Engineer: The target is the YopX protein domain-containing protein from Capnocytophaga, or possibly one domain of it: MSIINKIWKTEEKKLPCTNCIVFGNDNVIILDFVTYYESNTKKSSAEISPLCDTTISSILKYNPCENWVWVDIWNELIADGKQKFVCGEGSYGNEGFVACEDLEGNLIWGMFFDQTNPIAELKIIDNILIGITEHRESQIEINLKDITDIKFIIYDRD

The starting design is a 66-residue minibinder: DERYREDLALWKFLKKAKRLVDRAMWEVGMDNRDLQALYNFVDREVRETFERLERQEDDDRRRRRQ

A model of the two together, with the target as the first chain:
Amino acid sequence: MSIINKIWKTEEKKLPCTNCIVFGNDNVIILDFVTYYESNTKKSSAEISPLCDTTISSILKYNPCENWVWVDIWNELIADGKQKFVCGEGSYGNEGFVACEDLEGNLIWGMFFDQTNPIAELKIIDNILIGITEHRESQIEINLKDITDIKFIIYDRD
Amino acid sequence: DERYREDLALWKFLKKAKRLVDRAMWEVGMDNRDLQALYNFVDREVRETFERLERQEDDDRRRRRQ
Repeated sequence: MSIINKIWKTEEKKLPCTNCIVFGNDNVIILDFVTYYESNTKKSSAEISPLCDTTISSILKYNPCENWVWVDIWNELIADGKQKFVCGEGSYGNEGFVACEDLEGNLIWGMFFDQTNPIAELKIIDNILIGITEHRESQIEINLKDITDIKFIIYDRD
Repeated sequence: DERYREDLALWKFLKKAKRLVDRAMWEVGMDNRDLQALYNFVDREVRETFERLERQEDDDRRRRRQ
């Protein structure tokens, strides 16, 4: 059993404490998550992109302390009886995550985002998994045909 | 333990407080300096409280292995 699934299959679920996609086989894609704010318009935007590949073992080797975040599941969505998507919050208040489990509760992939706020609702539209944040101020969009294609849409104020 | 329960409750409260300040910044403007200062204070308190909880969990886990 992979390191990530030994942790994920406990009651205290954890993900790496960095912007990433972690796979059930301990492969990790580190994500670059950059936000922009324009003072004149008071509009925010964000870009998420793959930065590099690594593994859980490499992360643990190069960090003197375990670098995990505790995650709490707020909601779930079962897709066609084949996979379960879960979402929720991290440990520092303004973080969000989305994860995909098989029907046995094994992690297929998990995504941790250090700036989204908790993701409270999930839906699927046209192969896009959409996570809506707690106060409906933004949404994460994950292309289920290529999960490295991730968008974070920050809504305009009224 | 009473201290652990207090820190757990504080942690959960501070996470919510941080998000409320973040929501206010989103509505007013992310460049509001007073809200930035409040956000930074609450963020520090969240971090310190979680780190205390982590240390207690690590200590408890070590005792169970002995």

Where do they meet?

Analyst: The binder's first helix runs along the target loop from E89 to N94, continuing toward E134, E137 and R157. Its connecting loop meets target Y37 and K42, and its second helix covers target W70 and Y92. These structures and every ranking reflect how a prediction model sees the interface, not laboratory measurements.

Engineer: The first round mutates the binder with W11L, M30Y and F50Y. How does it compare?

Analyst: It ranks about level with the start, which remains the running best. The smaller L11 loses tryptophan's contact with target W70 and its hydrogen bond to the backbone of target S91. Y30 and Y50 keep their predecessors' partners, and binder V28 gains a backbone hydrogen bond to target K42, perhaps offsetting the loss.

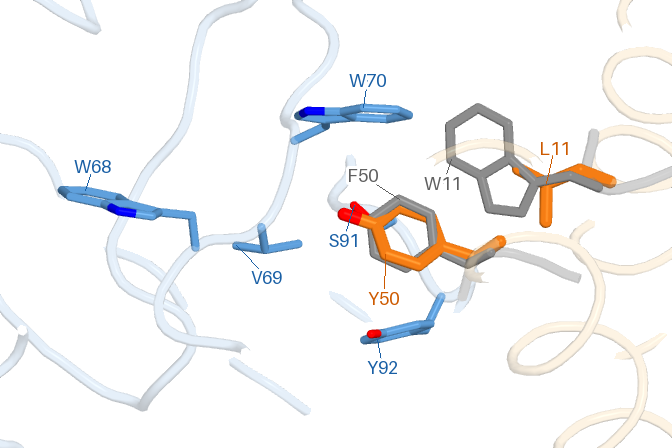
F50Y and W11L beside target W70, S91 and Y92, with old side chains gray, new ones orange and target residues blue. Only one of the repeated predictions is pictured each time, with dashes for its possible hydrogen bonds; the discussion ignores those that don't recur across predictions.

Engineer: What about K15R, R23H and W26Y, all in the first helix?

Analyst: The ranking is essentially unchanged, so none is kept. R15 retains the salt bridge to target E89, and its broad charged tip also reaches target D72. H23 trades a bond to the target's H135 backbone for one to E137, while Y26 adds contact with target I154. Binder R19 loses its hydrogen bond to target G93, so gains and losses may cancel.

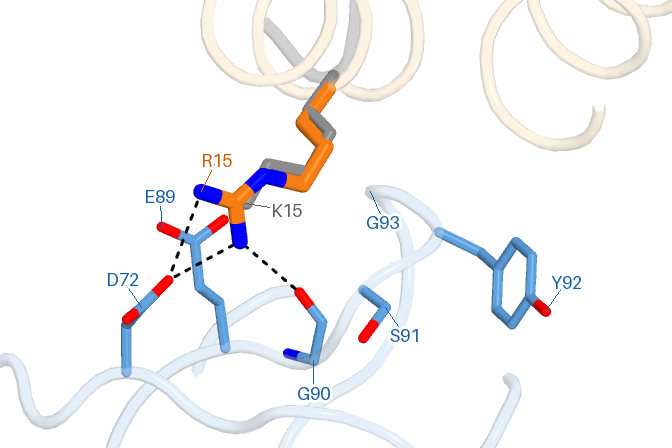
K15R with target D72, E89 and G90 through G93.

Engineer: Next come R19N, R47N and E57F.

Analyst: That ranks far lower, and the model cannot place the binder reliably. R19 had formed salt bridges with target E89 and E134, which a short, neutral asparagine cannot do. That is a plausible cause, but R47 against target Y92 and E57 against target W70 change too.

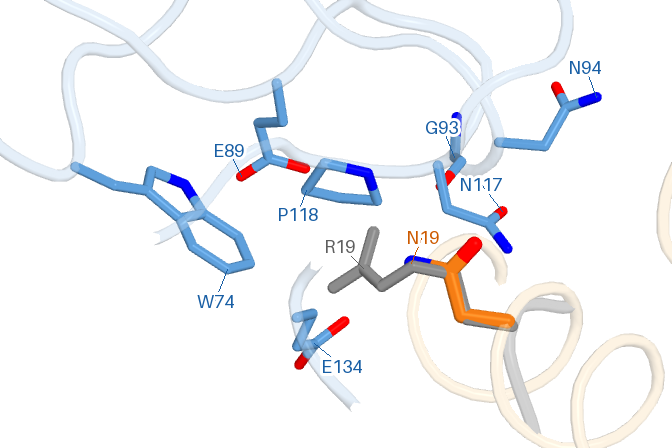
R19N laid onto the earlier design's pose, near target E89, G93 and E134.

Engineer: And M30R with D58A?

Analyst: This pair ranks higher and becomes the running best. Like methionine, R30 lies against target Y37 and hydrogen-bonds to it through the binder's backbone. Position 58 has no lasting target contact either way. Binder R19 now also nestles against target W74 and E134, but the mutated residues' own contacts don't explain the gain.

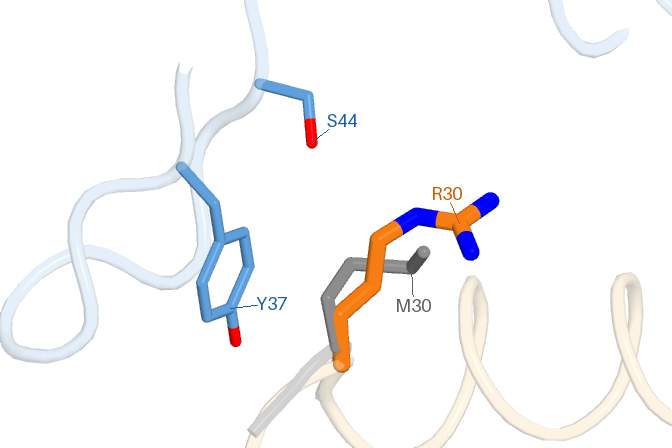
M30R near target Y37 and S44.

Engineer: How do E27K and F50Y fare on that design?

Analyst: They rank lower and are dropped. K27 keeps the backbone hydrogen bond to target R157, and Y50 still covers target W70, S91 and Y92. The losses lie elsewhere: binder K15's bond to the backbone of target G90, and binder R19's contact with target W74. Neither mutation is clearly responsible.

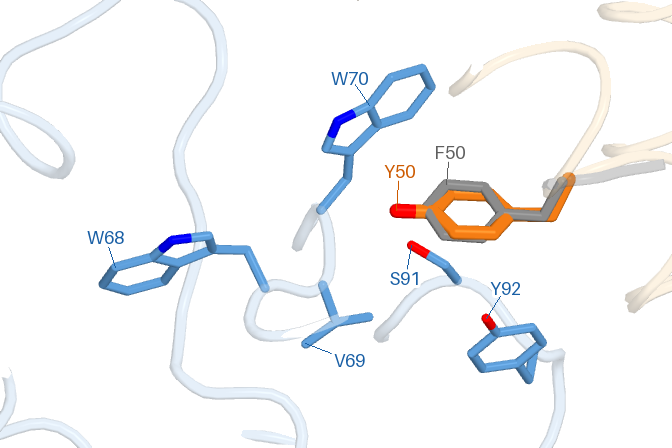
F50Y among target W70, S91 and Y92.

Engineer: Suppose the mutations are R19K and L53V.

Analyst: The design ranks lower, leaving the running best in place. Lysine preserves the salt bridges to target E89 and E134 but loses target W74 and the bond to G93's backbone. Arginine's flat, hydrogen-bonding tip may therefore matter beyond its charge. However, binder K18 also loses its bond to target N94, and V53, though still touching target W70, is smaller than leucine.

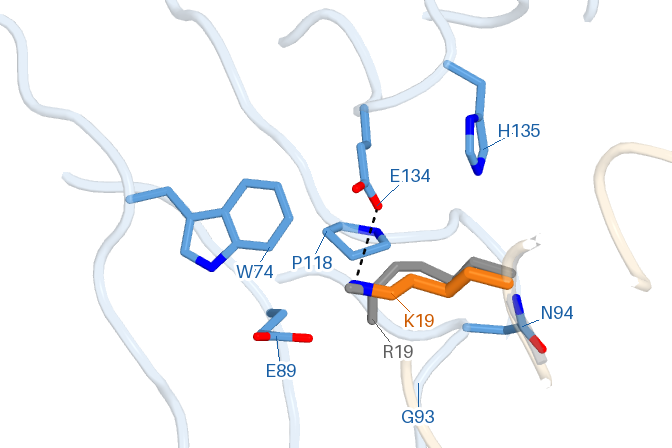
R19K with target W74, E89, G93 and E134.

Engineer: What happens with K18W, Y39T and L53F?

Analyst: They rank far lower, with no dependable bound arrangement. K18 had hydrogen-bonded to target N94 and the backbone of Y92, and a rigid tryptophan may fit poorly there. Binder Y39 only grazed target N94, and L53 rested on target W70. Their replacements could contribute too.

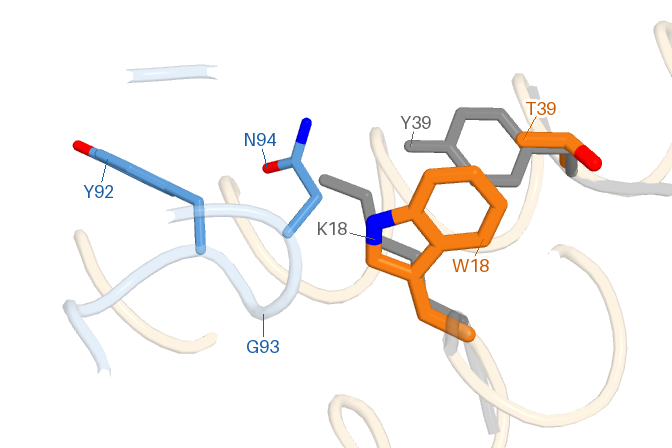
K18W and Y39T laid onto the earlier design's pose, beside target Y92, G93 and N94.

Engineer: The next round tries R23F, W26F and E27K.

Analyst: It ranks higher, and all three carry forward. F23 extends arginine's contact with target H135 to E137. F26 stays against target E137 and R157, and lies on Y155 rather than hydrogen-bonding to it. K27 adds contact with target R157 and a bond to its backbone. Flat rings may suit this shallow-looking patch, but the credit can't be divided, and E27K also appeared in a lower-ranked pair.

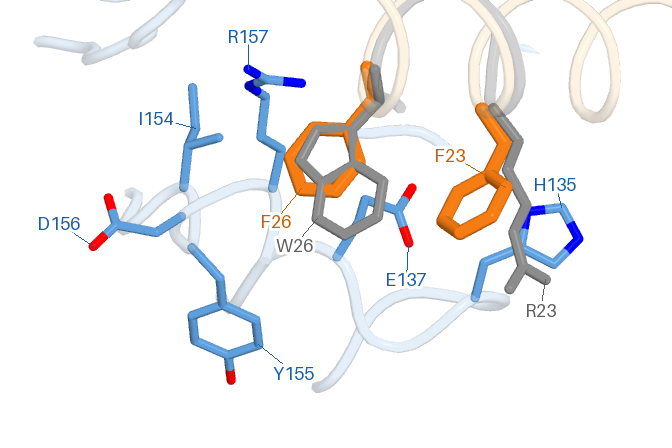
W26F and R23F beside target H135, E137, Y155 and R157.

Engineer: Then F26L, Y39E and E54Q?

Analyst: These rank lower than the running best. L26 touches target E137 and I154 but gives up Y155 and R157, suggesting that a ring spans this patch better. E39 leaves target N94, while Q54 gains a bond to the backbone of target W68. Binder K18 and R19 also lose their bonds to the backbone of target Y92 and G93.

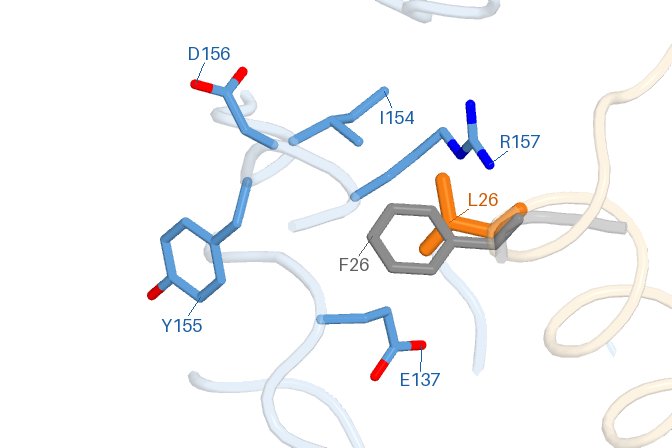
F26L with target E137, I154, Y155 and R157.

Engineer: Where do K18S, L53W and E57N land?

Analyst: Lower, so they are discarded. The short S18 still bonds to target N94 but no longer reaches the backbone of target Y92. W53 touches target W70 as leucine did, yet binder W11 loses that partner, possibly through crowding. N57 removes a like charge near target E12 but only brushes W70.

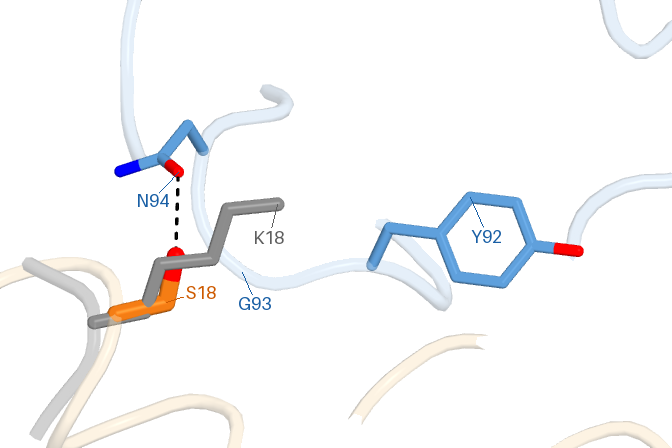
K18S beside target Y92, G93 and N94.

Engineer: What of F26E, V46G and F50A?

Analyst: The variant ranks far lower, and its placement is uncertain. F26E would put a negative charge beside target E137. V46G and F50A strip away nonpolar bulk that covered target Y92 and, for F50, W70, and glycine can destabilize a helix. Any of these might account for the fall.

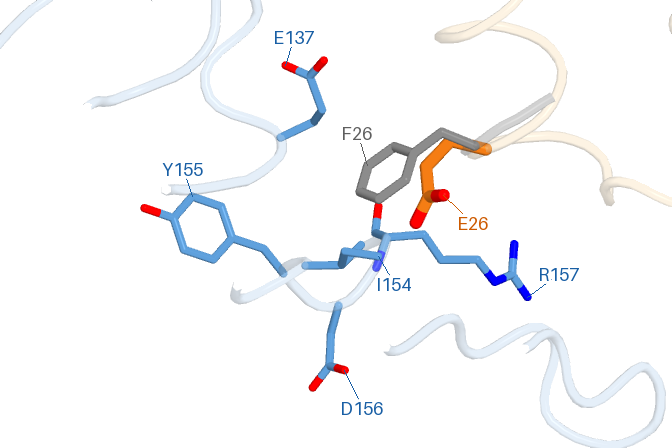
F26E laid onto the earlier design's pose, near target E137, Y155 and R157.

Engineer: Now take D7N, F26Y and R61E.

Analyst: They rank about the same, and the running best stands. Position 7 stays clear of the target. Y26 keeps a ring against target E137 and R157 and hydrogen-bonds to the backbone of Y155 and D156. E61 loses arginine's salt bridge to target E12, but also escapes a like charge at target K14, possibly an even trade.

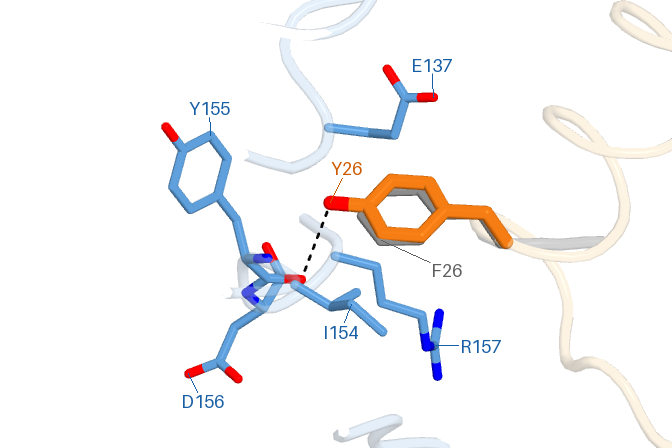
F26Y with target E137 and I154 through R157.

Engineer: How about R47M, E54W and E57D in the second helix?

Analyst: This set ranks higher and becomes the running best. E54 touched only target W70, whereas W54 spreads across target K14, W68, V69 and W70, and binder F50 now reaches V69 too. M47 stays on target Y92, and D57 remains against W70 and near the like-charged E12. The tryptophan's broad nonpolar face is the likeliest contributor, though it isn't tested alone.

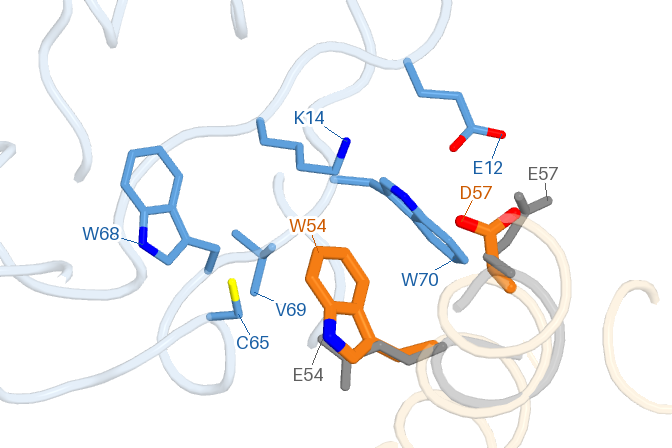
E54W and E57D near target E12, K14, W68, V69 and W70.

Engineer: And F23A, G29P and D57E?

Analyst: Far lower is where they rank, with no trustworthy docking. Alanine removes the ring that lay on target H135 and E137. Proline may distort the binder's loop, where flexible G29 skimmed target Y37 and K42. D57E restores a residue that earlier designs accommodated, making it a less likely cause.

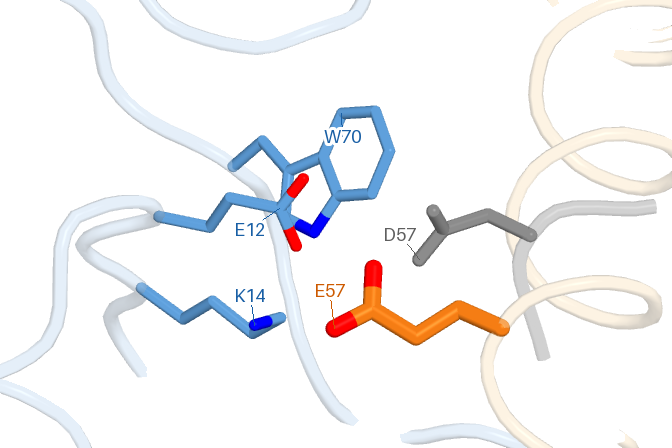
D57E near target E12, K14 and W70.

Engineer: What do D22N, W54Q and R61E do?

Analyst: They rank lower and aren't adopted. N22 keeps the bond to target N117 while shedding a like charge near target E137. Q54 touches target W70 and bonds to the W68 backbone, but loses K14 and V69. E61 again gives up the bridge to target E12. Since R61E appeared in a level round, the missing tryptophan seems the stronger explanation.

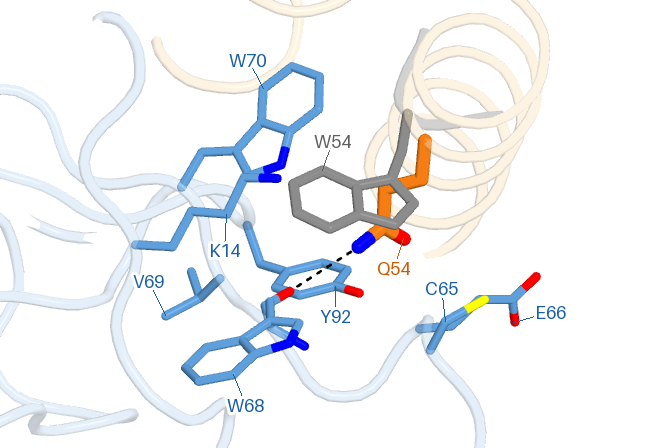
W54Q with target K14, W68, V69 and W70.

Engineer: What about K15V, F23K and D57N?

Analyst: The combination ranks far lower, and no convincing complex emerges. Valine cannot replace K15's salt bridge to target E89, K23 lacks the ring that covered target H135, and N57 neutralizes a charge near target E12. The first two seem likelier causes, but neither is isolated.

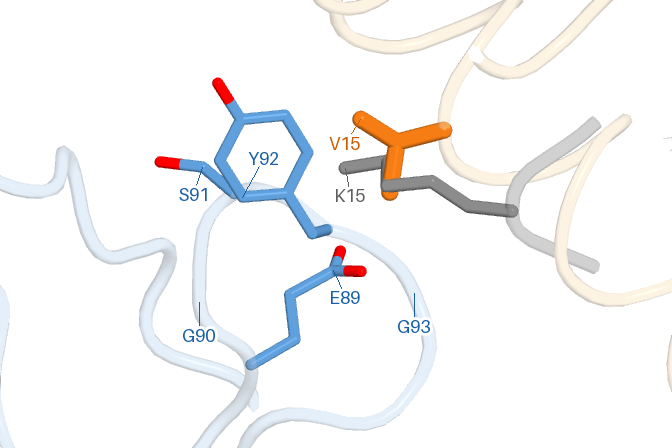
K15V beside target E89 and G90 through G93.

Engineer: Which design is best overall?

Analyst: The one carrying R23F, W26F, E27K, M30R, R47M, E54W, E57D and D58A. It ranks far higher than the start, and its predicted interface is confident: DERYREDLALWKFLKKAKRLVDFAMFKVGRDNRDLQALYNFVDREVMETFERLWRQDADDRRRRRQ

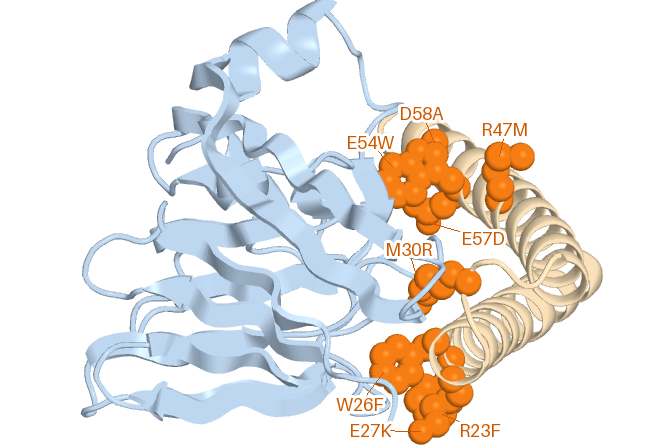
The final complex, with the target pale blue, the binder pale orange and side chains that differ from the start as orange spheres.

Engineer: So what does this target want from a binder?

Analyst: The predictions favor long, positive side chains in the first helix: lysine or arginine at 15 for target E89, arginine at 19 for target E89 and E134, and lysine at 18 for target Y92 and N94. They favor rings at binder positions 23 and 26, against target H135, E137 and R157, and a connecting loop that holds target Y37 and K42. In the second helix, they favor nonpolar cover for target W70 and Y92 from V46, M47, F50, L53 and especially W54.

They disfavor losing the positive charges at 15, 18 and 19, removing the rings at 23, 26, 50 and 54, and probably placing proline at 29. Because mutations arrive in groups, each single-position preference remains an inference.